Biochemist: The target is a type II toxin-antitoxin system RelE/ParE family toxin from a Flavobacteriales bacterium, and the binder is an 80-residue minibinder.

Target: MNVIWSAWALAQLEQLHDWHCAEASQEVADRIVVEIFAVTRQLEELPYSGQFEPWLEHQGLGHRRVVVGNYKVVYRVLEEEVRIVDVFDSRQDPDKMTV

Starting binder: MKVKKKKTTEEEKRKKLEQFIKQAVDFLQSFSLPRAIRLFLANLKEEEKKGNLPGLTEEDIEWAAKEFKEMLEEARRREA

Predicted complex (target, then binder):
């Protein structure tokens, strides 16, 4: 129901914004953040719409993801909330996703 | 099903805007205040373009930006 962001996921969001400001432009960086927010707002109504995250399947914690550009927004559906646990650049080593 | 009351529709829009502001505070809490306000306004305009928050006046946007700033500053004080 409510979408709650972990401190780690929020830090990743700020980091990716800084990276795109430096590597492209503020306009590009802002657009990516806007799209991530729009997608995660949809999870409030459609918490199960993201596919299971195969890389984390072995943990058995029900991690799901939605994709925005090159980023995976990784989340879990808990009893009373959707918890965003990571925003992960899919071009990086997948072992770096939050456990 | 029912022809909806005009007043109820405005109350629903206000509640959606208030909920949007609360979610934006959680989402943007790590950004500097100037960046957070800019991103809030960009997100609000995107929601309007998608039809999720239709009919926002400049007065609504100014009110929403002020409320967002106040709530963000309050959230930061609670974390301190």
């Amino acid at each position: 129901m409510n979408v709650i962001w972990s401190a780690w996921a929020l830090a990743q969001l700020e980091q990716l914004h800084d990276w795109h400001c430096a590597e492209a432009s503020q306009e590009v960086a802002d657009r990516i953040v806007v799209e991530i927010f729009a997608v995660t707002r949809q999870l409030e109504e459609l918490p199960y719409s993201g596919q299971f995250e195969p890389w984390l399947e072995h943990q058995g914690l029900g991690h799901r993801r939605v994709v925005v550009g090159n980023y995976k927004v990784v989340y879990r559906v808990l009893e009373e909330e959707v918890r965003i646990v990571d925003v992960f650049d899919s071009r990086q080593d997948p072992d770096k996703m939050t456990v | 099903m029912k022809v909806k009351k005009k007043k109820t529709t405005e109350e629903e829009k206000r509640k959606k805007l208030e909920q949007f502001i609360k979610q934006a505070v959680d989402f943007l809490q790590s950004f500097s205040l100037p960046r957070a306000i800019r991103l809030f306004l960009a997100n609000l305009k995107e929601e309007e373009k998608k039809g999720n928050l239709p009919g926002l006046t400049e007065e609504d946007i100014e009110w929403a930006a002020k409320e967002f700033k106040e709530m963000l500053e309050e959230a930061r004080r609670r974390e301190a």

How do they fit together?

Structural biologist: All the structures here are computed, and each substitution's effect is inferred from prediction rather than measured. The binder lays two helices and their connecting loop against a mostly helical face. On the first helix, F27 sits among target W5, L13, V33, I36 and F37, while Q19 and Q23 hydrogen-bond to target E44. In the loop, F31 lies along target L13, E14 and H17. On the second helix, R35, R38 and E47 form salt bridges with target D18, D30 and R41, respectively.

Biochemist: The first trial is F27D+L28F. What happens?

Structural biologist: Predicted binding is much weaker, and the binder has no reliable placement. Aspartate would put a charge among the hydrophobic side chains that surrounded F27, which is probably costly. Binder L28 only grazed target V33, but enlarging it could contribute too.

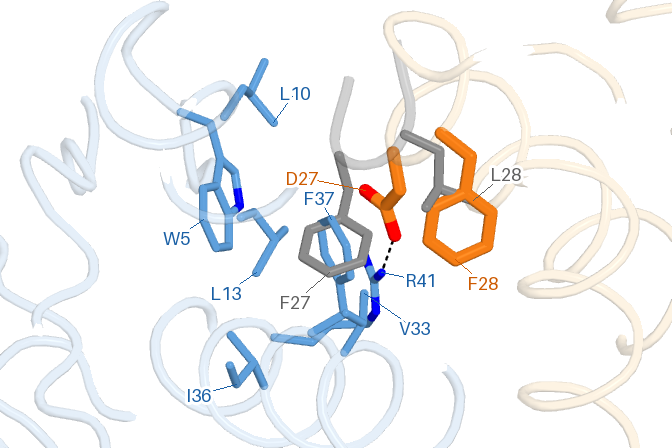
F27D+L28F near target W5, L13 and F37, with old side chains gray, new ones orange and target residues blue. Here and below, any dashes link polar atoms that lie close in one sampled model; the discussion ignores those that don't recur across predictions.

Biochemist: What about F27M+Q29N?

Structural biologist: That is predicted to be damaging. Methionine reaches the same target residues as F27, though a flexible chain may fill the space less well than a flat ring. The shorter N29 also gives up Q29's contact with target L10.

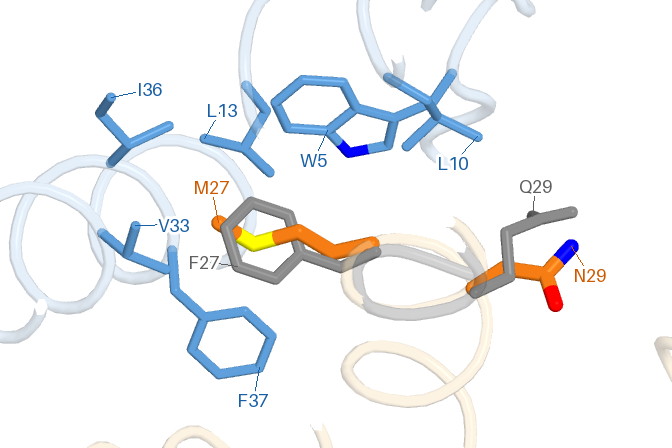
F27M+Q29N with target W5, L10, L13 and F37.

Biochemist: And F27Y+L39F+K50S?

Structural biologist: Predicted binding is far weaker, with no dependable arrangement to inspect. Tyrosine adds a hydroxyl to an oily site, and phenylalanine adds bulk where L39 met target D30 and V33. Either could interfere, whereas K50 hardly reached target A38.

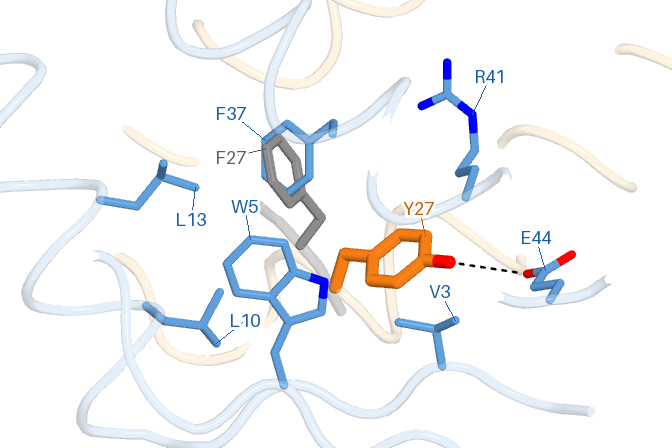
F27Y with target W5, L13 and F37.

Biochemist: How does N43E+E46T+E47L fare on the second helix?

Structural biologist: It weakens predicted binding. L47 still touches target R41 but cannot pair with its charge, and E43 takes over that salt bridge. T46 retains little contact with target V34, and binder Q23 loses its hydrogen bond to R41. The relocated bridge apparently fails to compensate.

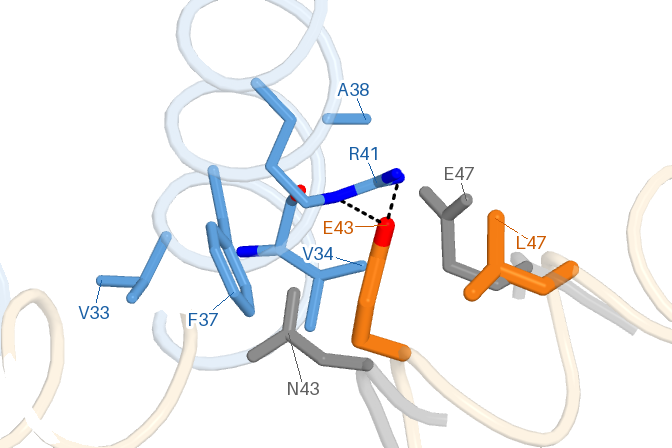
N43E+E47L with target V34, F37 and R41.

Biochemist: What does L28I+N43Q do?

Structural biologist: It is predicted to be severely damaging, leaving the binder's position uncertain. Isoleucine branches near the backbone of the first helix, and glutamine lengthens a side chain that rested against target V34 and F37. The original contacts don't explain so large an effect.

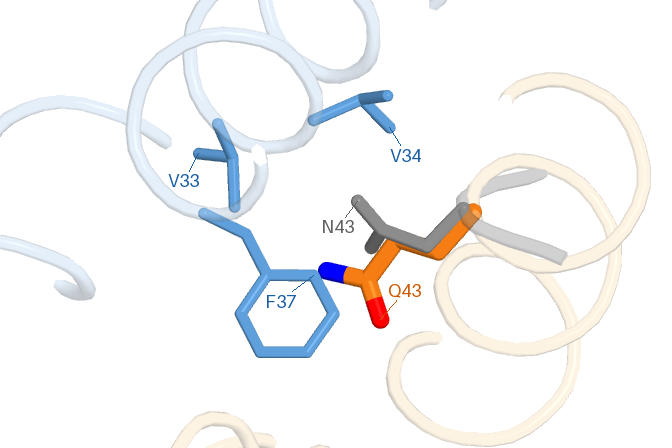
N43Q with target V33, V34 and F37.

Biochemist: And the histidines in S30H+N43H?

Structural biologist: Predicted binding falls sharply. Binder H30 touches target L10 but lacks serine's hydrogen bond to its backbone, and H43 keeps target F37 while losing V34. Binder F20 also leaves F37, and D26 loses its bond to the backbone of target W5, suggesting that the rings disturb the wider fit.

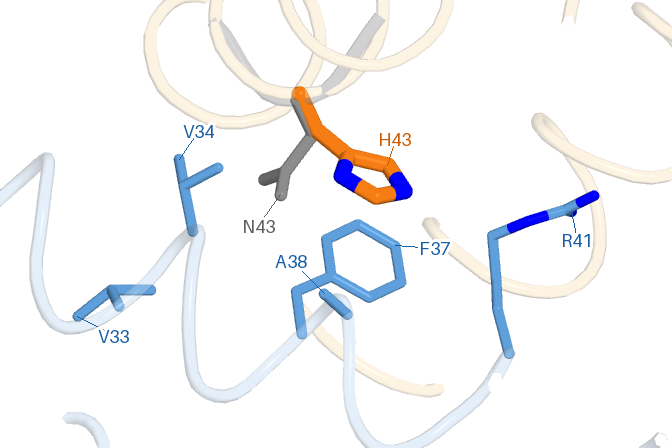
N43H with target V34, F37 and R41.

Biochemist: What comes of K22R+N43S?

Structural biologist: Predicted binding is stronger, and this becomes the current lead. K22 had no lasting contact, but arginine forms a salt bridge with target E44, and neighboring Q23 settles against target R41 and E44. S43 keeps target F37 while releasing V34. The new charge pair is a plausible cause, though serine may share the credit.

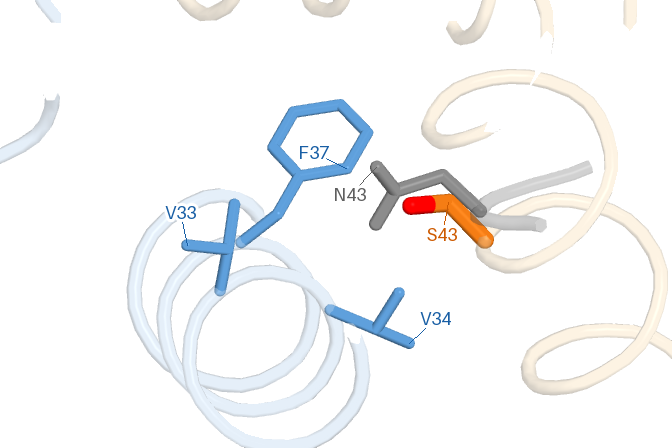
N43S with target V33, V34 and F37.

Biochemist: Building on that, what about K16A+F31M?

Structural biologist: It is predicted to be tolerated, with essentially no change, so it isn't kept. Neither residue at position 16 engages the target. M31 retains only target L13, where the ring also reached E14, H17 and V33. Binder R35 gains a hydrogen bond to H17 and D26 leans against target W5, perhaps offsetting that loss.

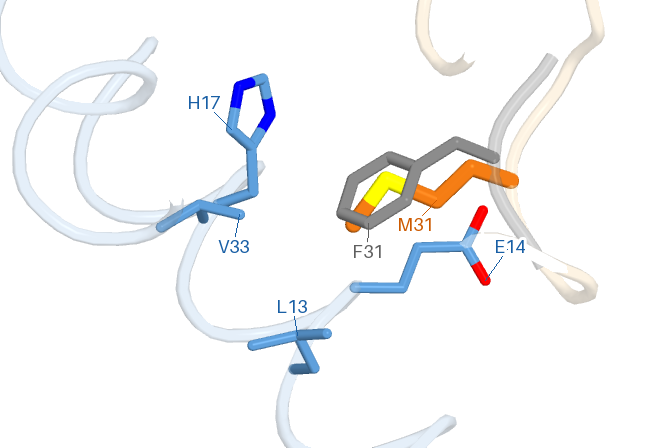
F31M with target L13, E14, H17 and V33.

Biochemist: How about Q19K+E47L?

Structural biologist: Predicted binding is weaker. K19 makes a salt bridge with target E44, but R22 loses its own, as though they compete. L47 cannot form a bridge with target R41, which also loses its contact with binder F20 and its hydrogen bond to Q23.

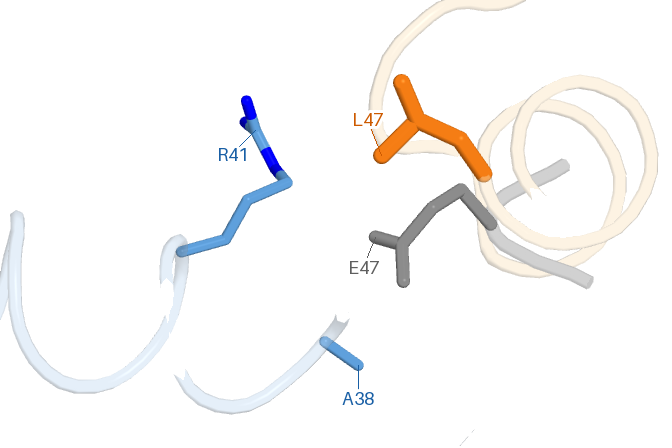
E47L with target A38 and R41.

Biochemist: What follows from F27Y+R35K?

Structural biologist: The pair is predicted to be damaging. Y27 keeps target W5, L13 and F37 but loses V33 and I36, so the hydroxyl may shift the ring. K35 preserves the bridge to target D18 without arginine's contact with H17. Binder R22's bridge to target E44 also disappears.

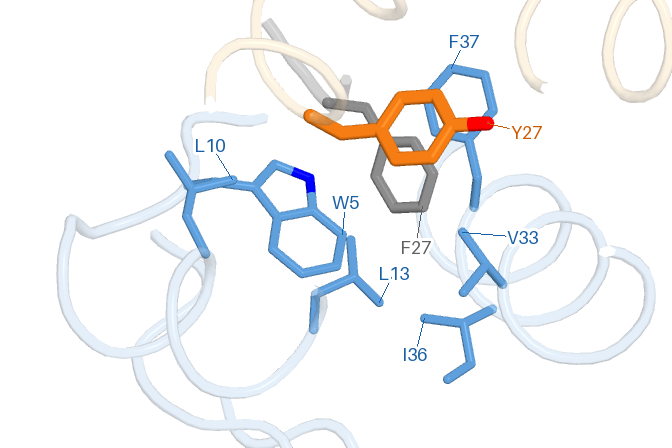
F27Y with target W5, L13, V33, I36 and F37.

Biochemist: And R22M+F27M+L39M?

Structural biologist: Predicted binding weakens. M27 preserves the ring's partners and M39 adds target H17, but uncharged M22 gives up the bridge to target E44. Binder Q19's hydrogen bond to E44 goes too. Those polar losses may matter, as may the missing aromatic ring.

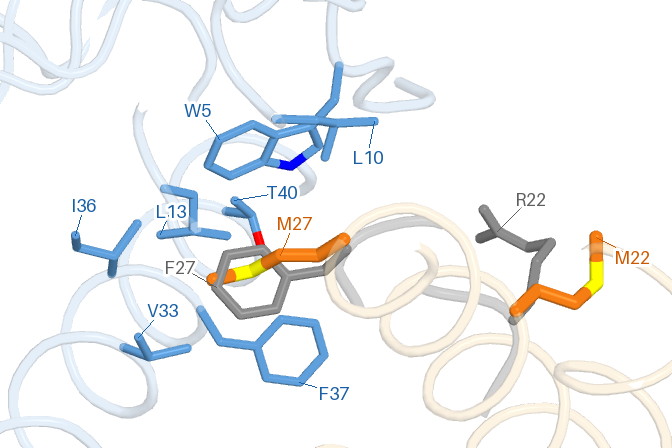
F27M+R22M with target W5, L13, F37 and T40.

Biochemist: What is the effect of D26S+R38L+E47A?

Structural biologist: Weaker predicted binding. Binder position 26 is only loosely in contact, before and after. L38 and A47 abandon the salt bridges to target D30 and R41, and binder R35 trades its bridge with target D18 for contact with target Q26. Losing these charge pairs is the likeliest explanation.

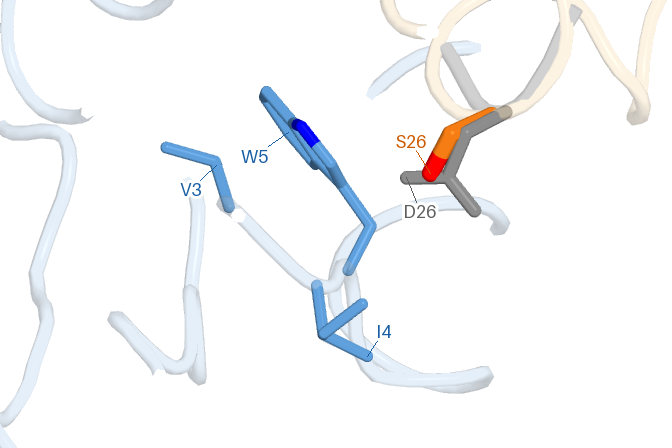
D26S with target V3, I4 and W5.

Biochemist: Where does F20I+S30A+S43Y land?

Structural biologist: It is predicted to be tolerated, about level with the current lead, which stays. I20 loses target F37, A30 rests against target L10, and Y43 spreads across target V34, F37, A38 and R41. Binder E47's bridge to R41 is lost, so gains and losses may cancel. Position 43 can evidently accommodate a large ring in this setting.

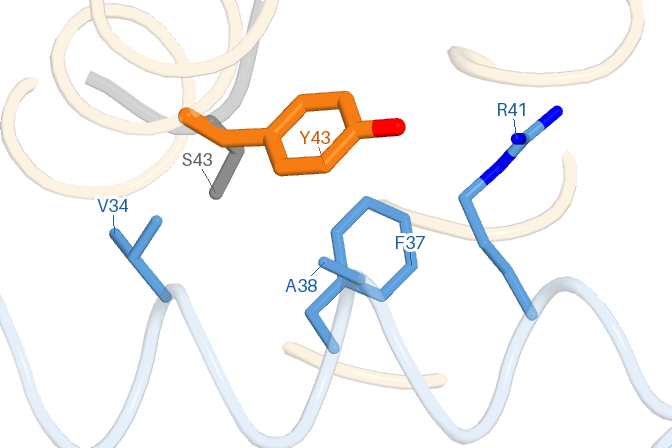
S43Y with target V34, F37, A38 and R41.

Biochemist: What about F27I+L39F?

Structural biologist: Predicted binding is much weaker. I27 keeps target W5 and F37 and picks up T40, but loses L13, V33 and I36. F39 adds target H17, while binder Q19 and Q29 lose their contacts with target E44 and L10. The shorter, branched isoleucine probably underfills the hydrophobic site, although F39 may also displace the binder.

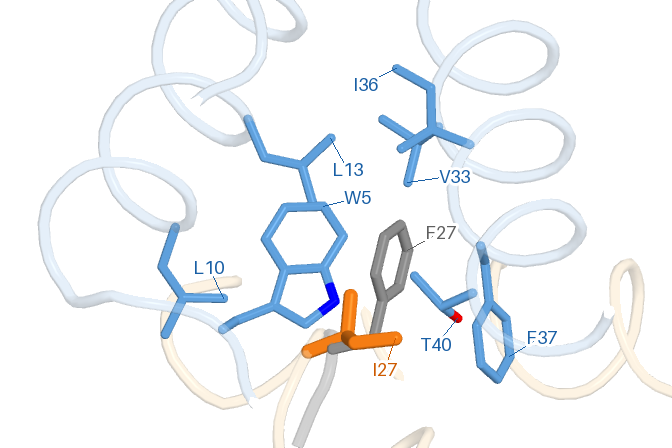
F27I with target W5, L13, F37 and T40.

Biochemist: And Q23F+A24D on the first helix?

Structural biologist: That is predicted to be very damaging. F23 cannot make glutamine's hydrogen bonds to target R41 and E44. D24 pairs with R41 but gives up alanine's contact with target F37. Binder F20 also leaves F37, and Q19 and R22 lose their bonds to E44. One new salt bridge seems a poor exchange for that network.

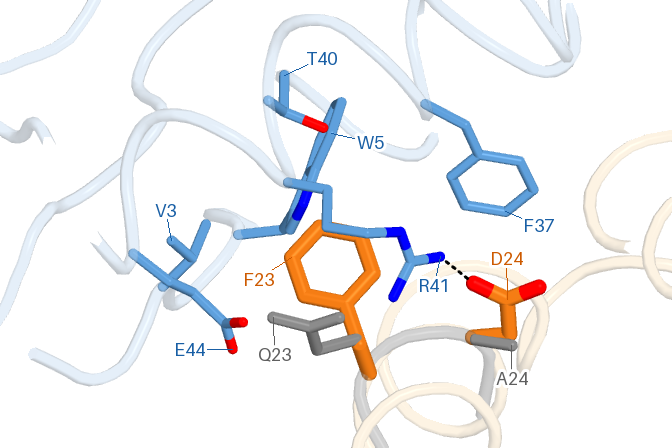
Q23F+A24D with target F37, R41 and E44.

Biochemist: How does Q23W+F31R+L39K turn out?

Structural biologist: Predicted binding drops steeply, and no trustworthy pose emerges. Tryptophan replaces a hydrogen-bonding glutamine with a bulky ring, while R31 and K39 put charges where hydrophobic side chains met target L13 and V33. Any of these could be responsible.

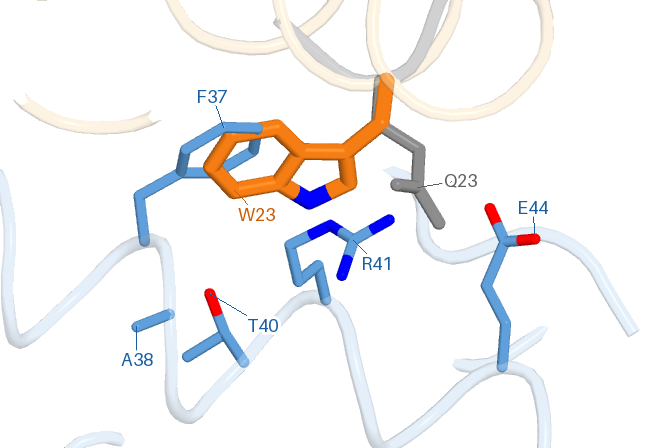
Q23W, with the variant laid onto the earlier design's pose, near target F37, R41 and E44.

Biochemist: What happens with D26G+F31M+A80Q?

Structural biologist: It is predicted to be advantageous and becomes the current lead. Binder G26 only brushes target W5 and L10, and Q80 makes no lasting contact. M31 again keeps just target L13, while binder R35 gains a hydrogen bond to target H17. F31M was neutral alongside K16A, so removing aspartate's charge or bulk may be what helps, but the contacts don't settle it.

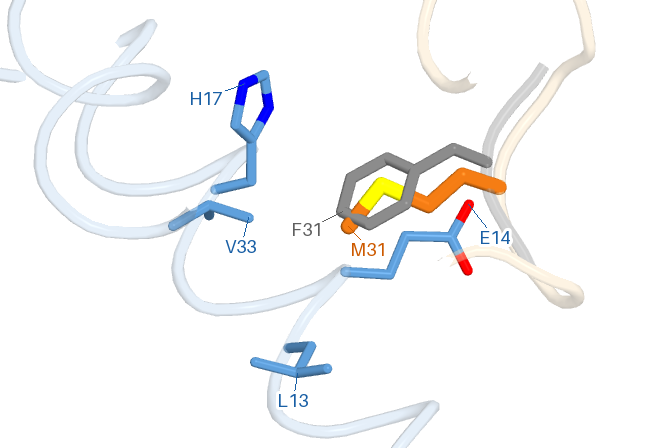
F31M with target L13, E14, H17 and V33.

Biochemist: From there, what does F27Y+Q29E give?

Structural biologist: Predicted binding is weaker. Y27 loses target I36, although E29 keeps target L10 and binder M31 gains target E14. The hydroxyl again looks ill-suited to this hydrophobic site, though the new negative charge could also contribute.

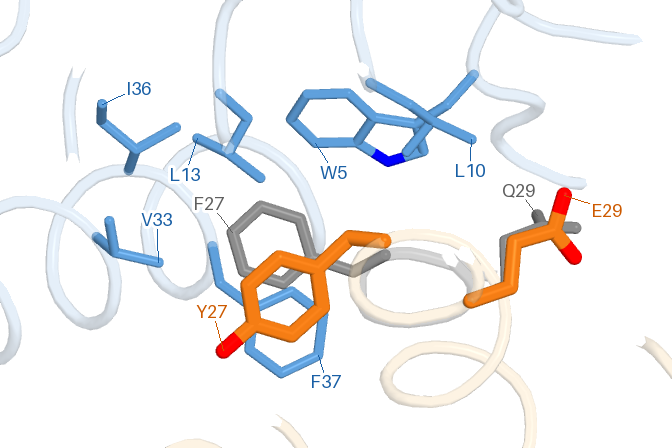
F27Y+Q29E with target W5, L10, I36 and F37.

Biochemist: And L39A+E47R?

Structural biologist: That is predicted to be highly damaging, with no credible placement for the binder. Alanine removes most of the side chain that covered target D30 and V33. Arginine puts a positive charge where glutamate paired with target R41, probably turning attraction into repulsion.

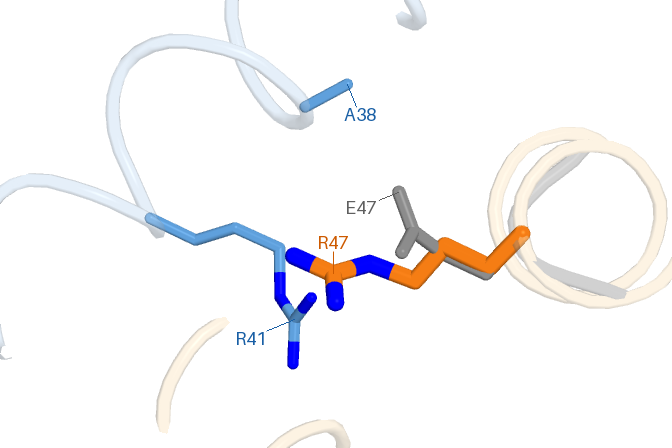
E47R, with the variant laid onto the earlier design's pose, near target A38 and R41.

Biochemist: Which design comes out best overall?

Structural biologist: The one carrying K22R+D26G+F31M+N43S+A80Q. Its predicted binding is much stronger than the starting design's, and its interface is modelled with confidence.

Final binder: MKVKKKKTTEEEKRKKLEQFIRQAVGFLQSMSLPRAIRLFLASLKEEEKKGNLPGLTEEDIEWAAKEFKEMLEEARRREQ

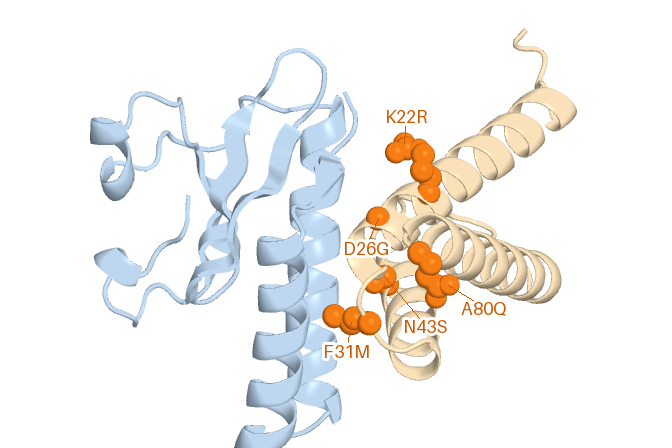
The whole final complex, with the target pale blue, the binder pale orange and side chains that differ from the start as orange spheres.

Biochemist: So what does this target want from a binder?

Structural biologist: The substitutions came in groups, so individual preferences are inferences. The predictions favor phenylalanine at binder position 27, filling the hydrophobic site of target W5, L13, V33, I36 and F37. Every trial replacing it weakened predicted binding. Binder F20 and a small A24 also cover F37, and L39 covers V33.

Around that core, they favor complementary polar groups: binder Q19, R22 and Q23 at target E44, Q23 and E47 at target R41, R35 at target H17 and D18, and R38 at target D30. Glycine at binder position 26, methionine at 31 and serine at 43 fit this arrangement, although 31 and 43 can also take aromatic rings.

The predictions argue against a charge, hydroxyl or branched side chain at 27, bulky rings at 23, replacing leucine at 39, and removing or reversing the charge at 47.